Side-chain substitutions in a nanobody directed at a winged helix-turn-helix protein

The target was a winged helix-turn-helix domain-containing protein from Hyphomicrobiales.

Target sequence: MAKSDTLFVTDGELASRLGLTLEQLKVALPAAEKSGFPIKDPSFADRRYWPACVAWLDRRYGLRGQGAGGPYVPDGKENWKD

Starting nanobody (VHH) binder, numbered sequentially along the chain: QVQLVESGGGLVRPGGSLRLSCAASGSSFISYNMGWYRQAPGKQRELVARILVTGRIGYADSVKGRFTISRDNAKNAVYLQMNSLKPEDTAVYYCNAIKALFPEDTYWGQGTQVTVSS

Predicted starting complex, target first:
């Protein structure tokens, strides 16, 4: 069976992973995309690259100590060394 | 609307441990990035630990290896296990919630005092 951690996600899958309804996600996406949230990729059935979504969320929500452009958080006890 | 209530603070000797809890009520807890901040008298509030909706976790350098954040989505709770406490960890500790993709949807608890004193 396909794992829930596939690299490319639909908006429905994205909403589920963020704990949002699809309607909430649809409301949030225009502003998030203006701020650089990963957009859909036509080459992958209009899905979004999930690792890029995670990296954007890490930067946006204050996981500090990894430098401004990096997707990483400083390693404390977690495995965030990507 | 989310209400956050911290508990578990107290007085402890250096080297001791405390476990802080944050109980959340209101809207869907699973959509919130959760964090712990602290503020000592006369200092700026600083991020201590954060756990995102994605499960990713980050710590301030000053607490790495000593503190552990976790969340229990079934209980709408976030925890901060604090080990090897030092006097410089003395502060009011605040629980924070920020809704994923809705940064204006931000809430703070009232804080719980942690005092580490010899």
């Amino acid at each position: 069976m396909a794992k829930s951690d596939t690299l490319f996600v639909t908006d429905g899958e994205l909403a589920s992973r963020l704990g949002l309804t699809l309607e909430q996600l649809k409301v949030a996406l225009p502003a998030a995309e203006k701020s650089g949230f990963p957009i859909k990729d036509p080459s992958f059935a209009d899905r979004r690259y999930w690792p890029a979504c995670v990296a954007w969320l890490d930067r946006r929500y204050g996981l500090r100590g990894q430098g401004a452009g990096g997707p990483y958080v400083p390693d404390g006890k977690e495995n965030w060394k990507d | 609307q989310v209400q956050l209530v911290e508990s578990g603070g107290g007085l402890v000797r250096p080297g001791g441990s405390l476990r802080l809890s944050c109980a959340a009520s209101g809207s869907s807890f699973i959509s919130y990035n959760m964090g712990w901040y602290r503020q000592a008298p006369g200092k700026q509030r600083e991020l201590v630990a954060r756990i995102l909706v994605t499960g990713r976790i980050g710590y301030a350098d000053s607490v790495k290896g000593r503190f552990t954040i976790s969340r229990d989505n079934a209980k709408n709770a976030v925890y901060l296990q604090m080990n090897s406490l030092k006097p410089e960890d003395t502060a009011v500790y605040y629980c924070n919630a920020i809704k994923a993709l809705f940064p204006e949807d931000t809430y703070w608890g009232q804080g719980t005092q942690v005092t580490v004193s010899s």

All structures and binding outcomes described here were predicted by computation, and none was measured.

(1) G58S, in the binder's CDR2, was expected to lower affinity for the target greatly. The glycine had only grazed target L63, and with serine no reliable pose was found. This position may lack room for a side chain or need a backbone shape that favors glycine, but the contacts could not establish either. The starting design remained the parent sequence.

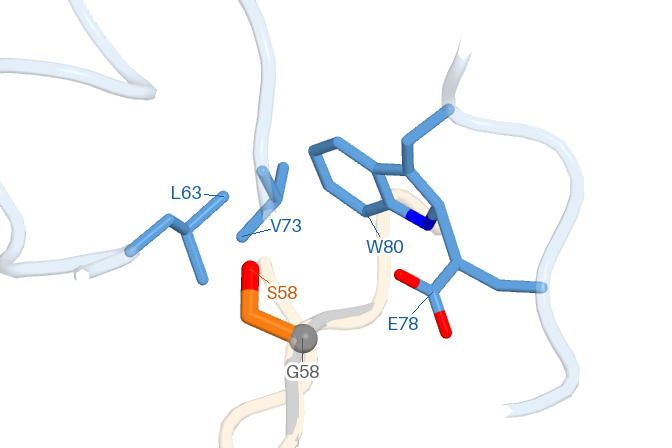
G58S laid onto the parent's pose near target L63, V73, E78 and W80, with the old side chain gray, the new one orange and target residues blue. The close-ups each come from a single predicted structure, whose polar contacts are dashed; the text counts only contacts that most of the models share.

(2) With I57L, also in CDR2, predicted binding was essentially unchanged from the parent sequence. Isoleucine had made no consistent contact, and leucine, in a shifted pose, merely brushed target L63. Exchanging similar hydrophobic side chains probably mattered little so near the margin of the interface. The substitution was not kept.

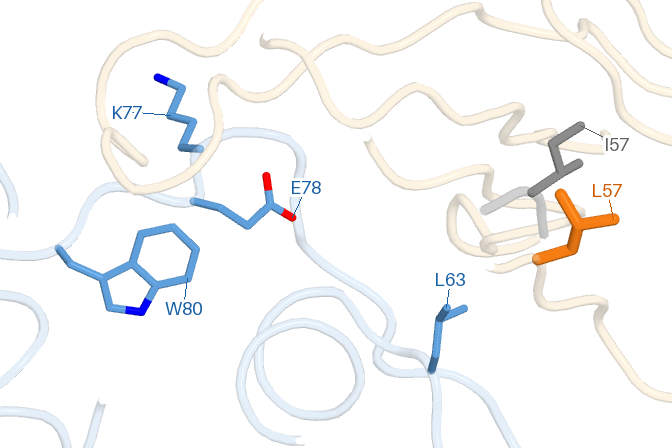
I57L with target L63, K77, E78 and W80.

(3) Introducing R50N into CDR2 was predicted to leave binding about the same. Arginine had hydrogen-bonded to the backbone of target Y61 and lain against target Y61 and L63; asparagine kept only the hydrogen bond. As the pose moved, binder L47 met target L63 in place of binder L52, and binder K99 lost its backbone hydrogen bond to target Y61. The bond preserved at position 50 may have helped offset these losses. Arginine was retained.

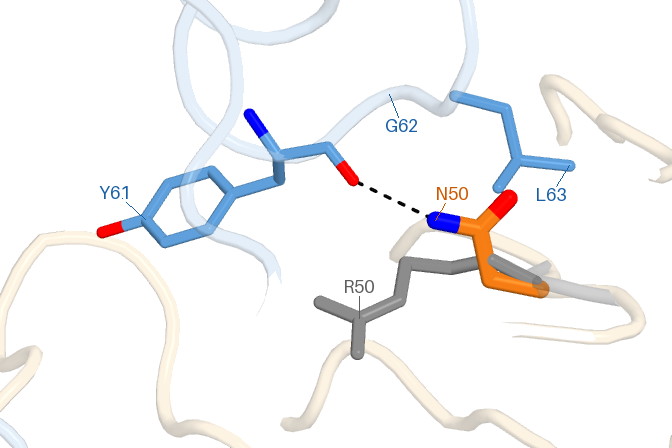
R50N with target Y61, G62 and L63, the parent binder laid onto the new pose.

(4) F102L, in CDR3, yielded a binder modelled to grip the target less firmly than the parent sequence. The phenylalanine had covered target L20, Q24 and A28, whereas leucine reached only A28. The pose shifted, and binder L101 lost its own contact with target A28. Hydrophobic character alone apparently could not replace the broad aromatic ring, and phenylalanine stayed.

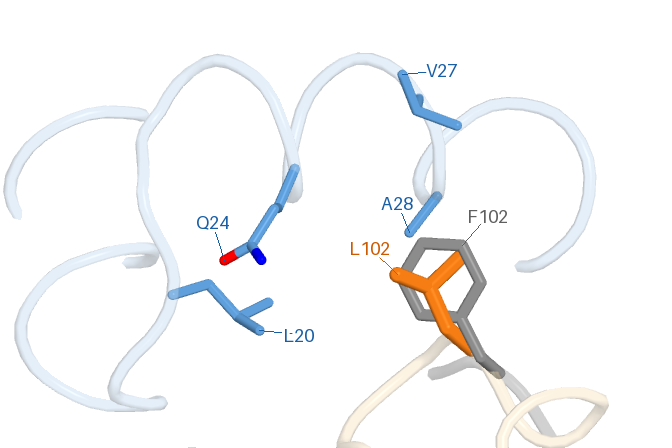
F102L with target L20, Q24, V27 and A28.

(5) The N33A variant's affinity was estimated to be lower than that of the parent sequence. This CDR1 asparagine had rested against target Y61, while alanine made no lasting contact and the pose changed. A methyl group was probably too short to reach the tyrosine. The variant was set aside.

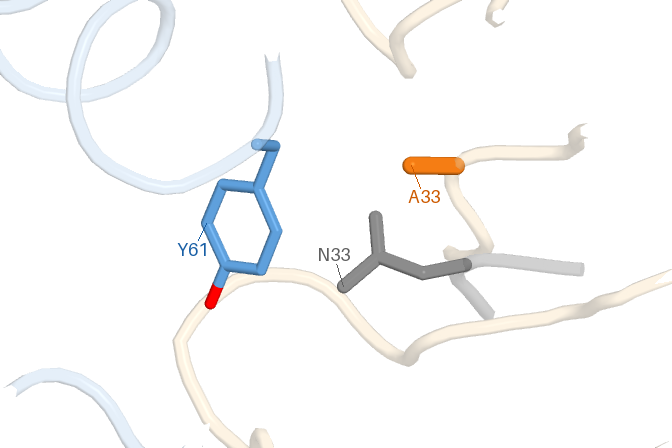
N33A beside target Y61.

(6) L101V, in the binder's CDR3, was expected to lower affinity. Leucine had contacted target L18, A28 and W56 and made a backbone hydrogen bond to target Y61. Valine retained only the contact with A28, and in the altered pose binder F102 left target L20 and Q24. The shorter, beta-branched side chain seemed unable to span this hydrophobic patch or support its neighbor. Leucine was kept.

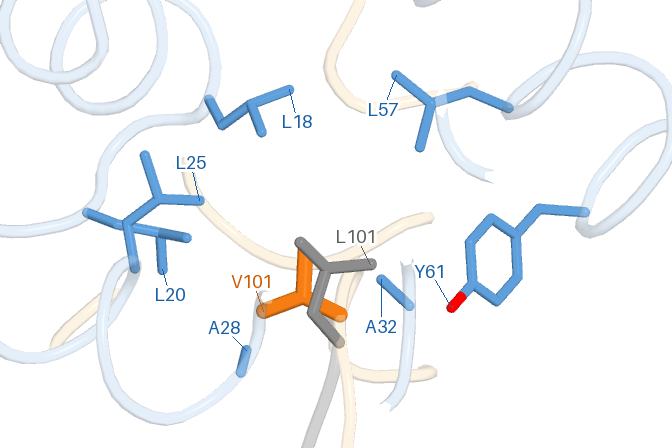
L101V among target L18, L20, L25, A28, A32, L57 and Y61.

(7) With T106N, in CDR3, predicted binding improved on the parent sequence. The pose shifted, but neither threonine nor asparagine touched the target consistently, so the contacts did not explain the gain. The substitution was carried forward, and this variant became the parent sequence.

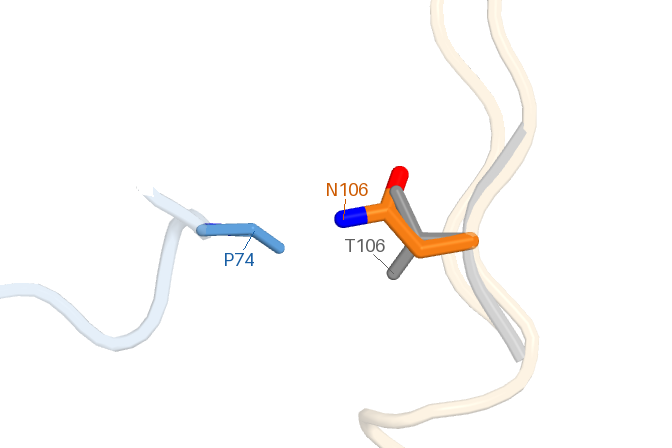
T106N with target P74, the earlier binder laid onto the new pose.

(8) Introducing N33I into CDR1 was predicted to weaken binding. Isoleucine lay against target Y61 as asparagine had, but the pose moved: binder L52 and I98 lost contact with that tyrosine, and binder K99 lost its backbone hydrogen bond to it. Together with N33A, this suggested that asparagine's shape or polarity suited the cluster around target Y61 better than either nonpolar replacement. The parent sequence stood.

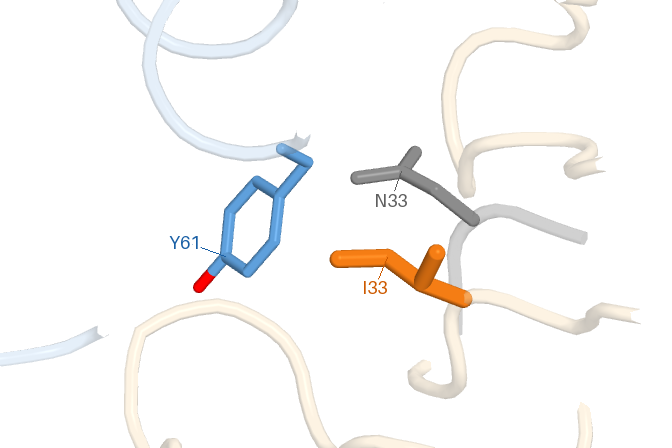
N33I beside target Y61.

(9) R56S, in CDR2, gave a binder computed to hold the target less firmly than the parent sequence. Arginine had lain along target V54 and D58 and formed a salt bridge with D58, while serine offered only a hydrogen bond to that aspartate. In the shifted pose, binder L47 and F102 gained target P74 and V27, respectively, and binder L101 lost target F37. The new contacts apparently did not repay the loss of the ion pair and the long side chain. Arginine stayed.

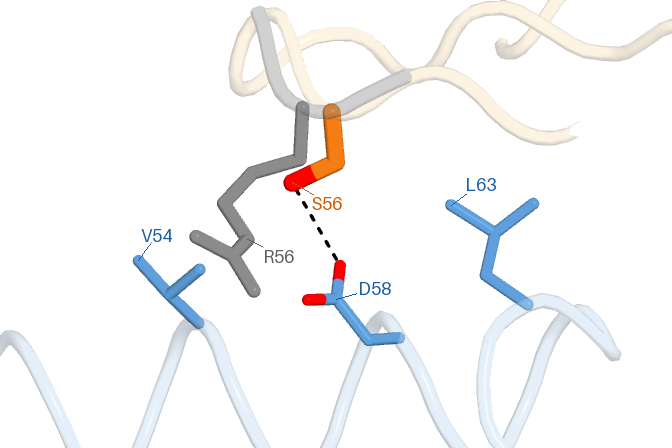
R56S with target V54, D58 and L63.

(10) The A100V variant's affinity was estimated to be higher than that of the parent sequence. This CDR3 alanine had scarcely reached target L18, L20 and Y61, whereas valine packed against all three, plausibly filling a hydrophobic gap with its two extra methyl groups. The pose adjusted, bringing binder Y37 onto target E78 and binder R50 onto target L63. In exchange, target Y61 lost its contact with binder I98 and its hydrogen bond with the backbone of binder K99, and binder L101 left target L18. A100V/T106N became the parent sequence.

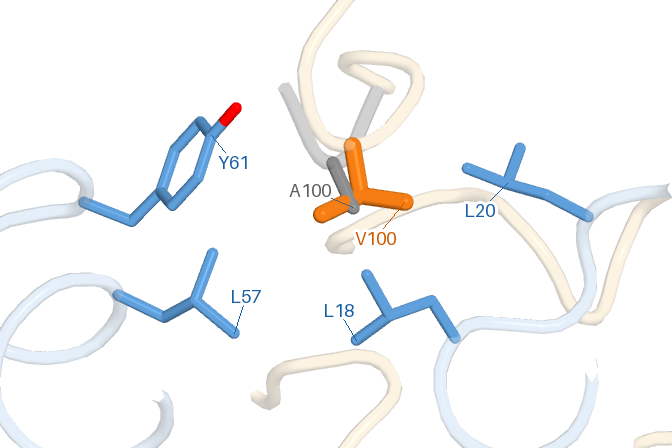
A100V among target L18, L20, L57 and Y61.

(11) S31Q, in the binder's CDR1, was expected to leave affinity essentially intact. Serine had touched target G19. Glutamine kept that contact, reached target L20, and hydrogen-bonded to target Q24 and the G19 backbone, but binder V100 lost target L18. That loss, or the cost of ordering and desolvating a flexible polar side chain, may have cancelled the gains. The substitution was not adopted.

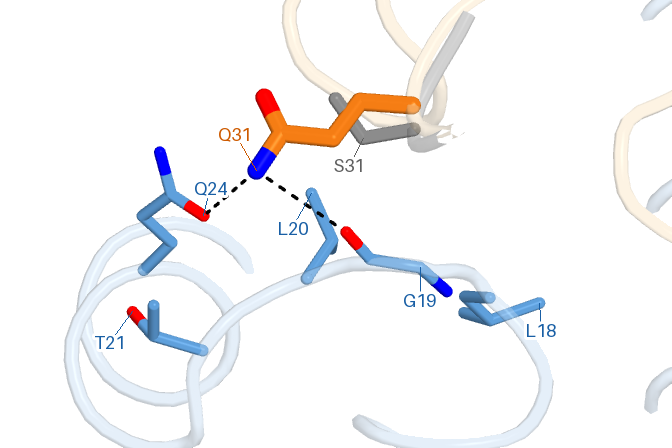
S31Q with target L18, G19, L20, T21 and Q24.

(12) With F102T, in CDR3, predicted binding fell far below that of the parent sequence. The ring's packing against target L20, Q24 and A28 gave way to glancing contacts with target A28 and Y61. Binder S31 gained target L20, and binder I98 and K99 recovered their interactions with target Y61, while binder Y37 lost target E78. As with F102L, the likeliest cause was the missing aromatic surface, for which a small polar residue was a poor substitute. Phenylalanine was retained.

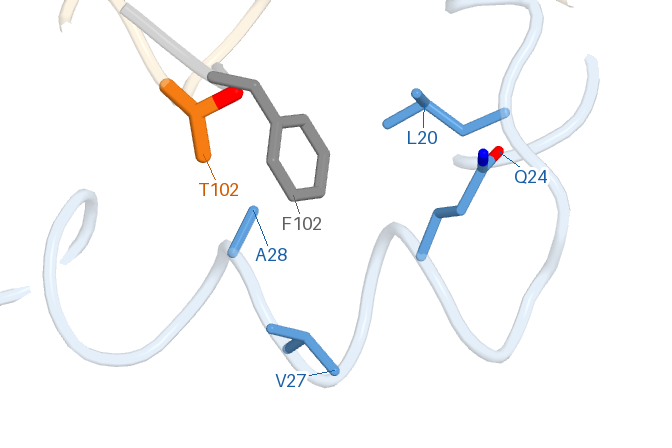
F102T with target L20, Q24, V27 and A28.

(13) Introducing V53N into CDR2 was predicted to reduce binding sharply. Valine had packed against target L18, whereas asparagine hydrogen-bonded to that residue's backbone. The pose shifted, and binder R50, T54 and V100 lost contact with target L63, W50 and L18, respectively. One polar bond was apparently a poor exchange for nonpolar packing at several points. Valine stayed.

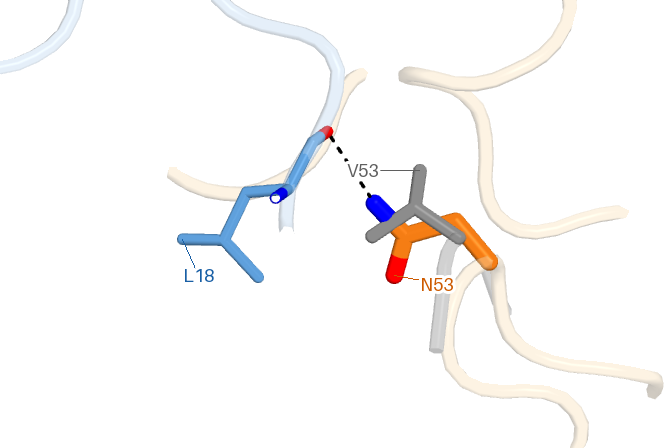
V53N beside target L18.

(14) R50L, in CDR2, yielded a binder modelled to grip less firmly than the parent sequence. In this parent, arginine had hydrogen-bonded to target Y72 and the backbone of target Y61, besides lying against target Y61 and L63. Leucine kept only the L63 contact, and binder Y37 left target E78 as the pose moved. Since asparagine had been tolerated, albeit in an earlier parent, hydrogen bonding probably mattered more here than charge. The variant was dropped.

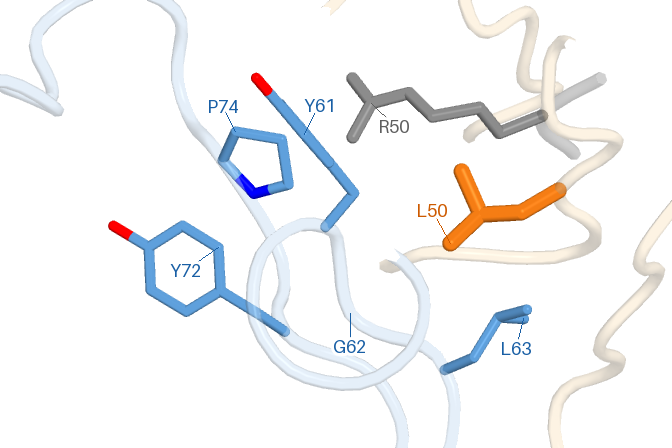
R50L with target Y61, G62, L63, Y72 and P74.

(15) The S31G variant's affinity was estimated to be lower than that of the parent sequence. The CDR1 serine had sat against target G19, while glycine only skimmed target L18 and G19. The pose changed, and binder Y37 lost target E78. Given that glutamine had been tolerated, the position may need a side chain to maintain contact or to restrain the loop. Serine was kept.

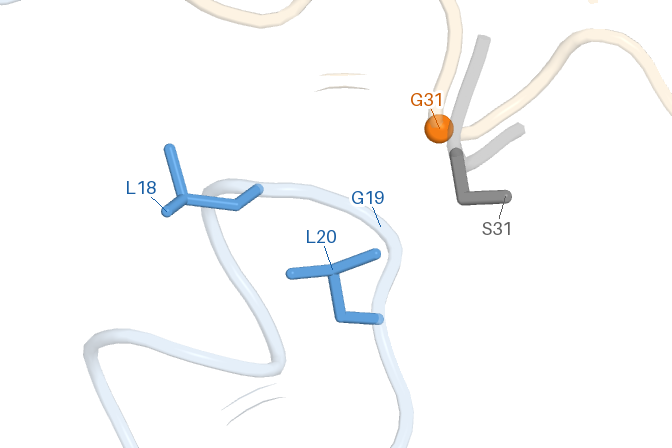
S31G with target L18, G19 and L20.

(16) R56K, in the binder's CDR2, was expected to lower affinity greatly. Lysine still touched target D58 but lost arginine's salt bridge to it and its contact with target V54. In the shifted pose, binder L47, L52 and T54 gained target Y72, D58 and V54, respectively, while binder Y37 lost target E78 and binder R50 no longer packed against target Y61 and L63. Read alongside R56S, this suggested a need for arginine's reach and flat guanidinium group, which positive charge alone did not meet. The substitution was not kept.

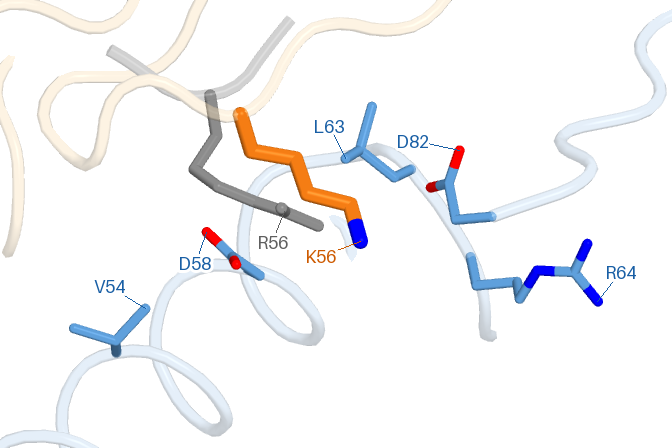
R56K with target V54, D58, L63, R64 and D82.

The best design overall was A100V/T106N. It was predicted to bind far better than the starting nanobody, and its interface was modelled with confidence.

Final sequence: QVQLVESGGGLVRPGGSLRLSCAASGSSFISYNMGWYRQAPGKQRELVARILVTGRIGYADSVKGRFTISRDNAKNAVYLQMNSLKPEDTAVYYCNAIKVLFPEDNYWGQGTQVTVSS

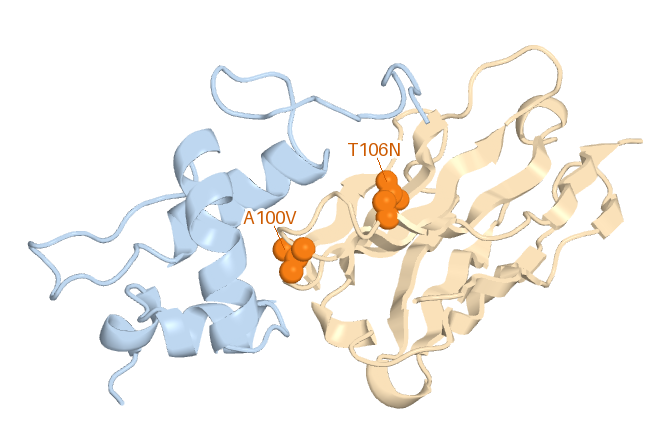
The final complex, with the target pale blue, the binder pale orange and the side chains changed by A100V/T106N as orange spheres.

The predictions favored a binder with a hydrophobic CDR3 tip: V100 against target L18, L20 and Y61, the longer L101 against target A28 and W56, and the aromatic F102 across target L20, Q24 and A28. In CDR2 they favored nonpolar V53 on target L18, arginine at 56 for the salt bridge to target D58, and a side chain at 50 able to hydrogen-bond to the backbone of target Y61. In CDR1, asparagine at 33 suited target Y61, and either serine or glutamine at 31 suited target G19. Binder G58 and N106 were also preferred, for reasons the contacts did not reveal. Binder I30, L52 and T54 and the framework residues Y37, R45 and W108 completed the modelled interface but were never varied.

The predictions disfavored smaller side chains at binder positions 101 and 102, asparagine at 53, serine or lysine at 56, serine at 58, glycine at 31, and the nonpolar replacements tried at 33 and 50. New hydrogen bonds brought no predicted gain where existing packing was lost, whereas a modest increase in hydrophobic bulk at the loosely packed position 100 did.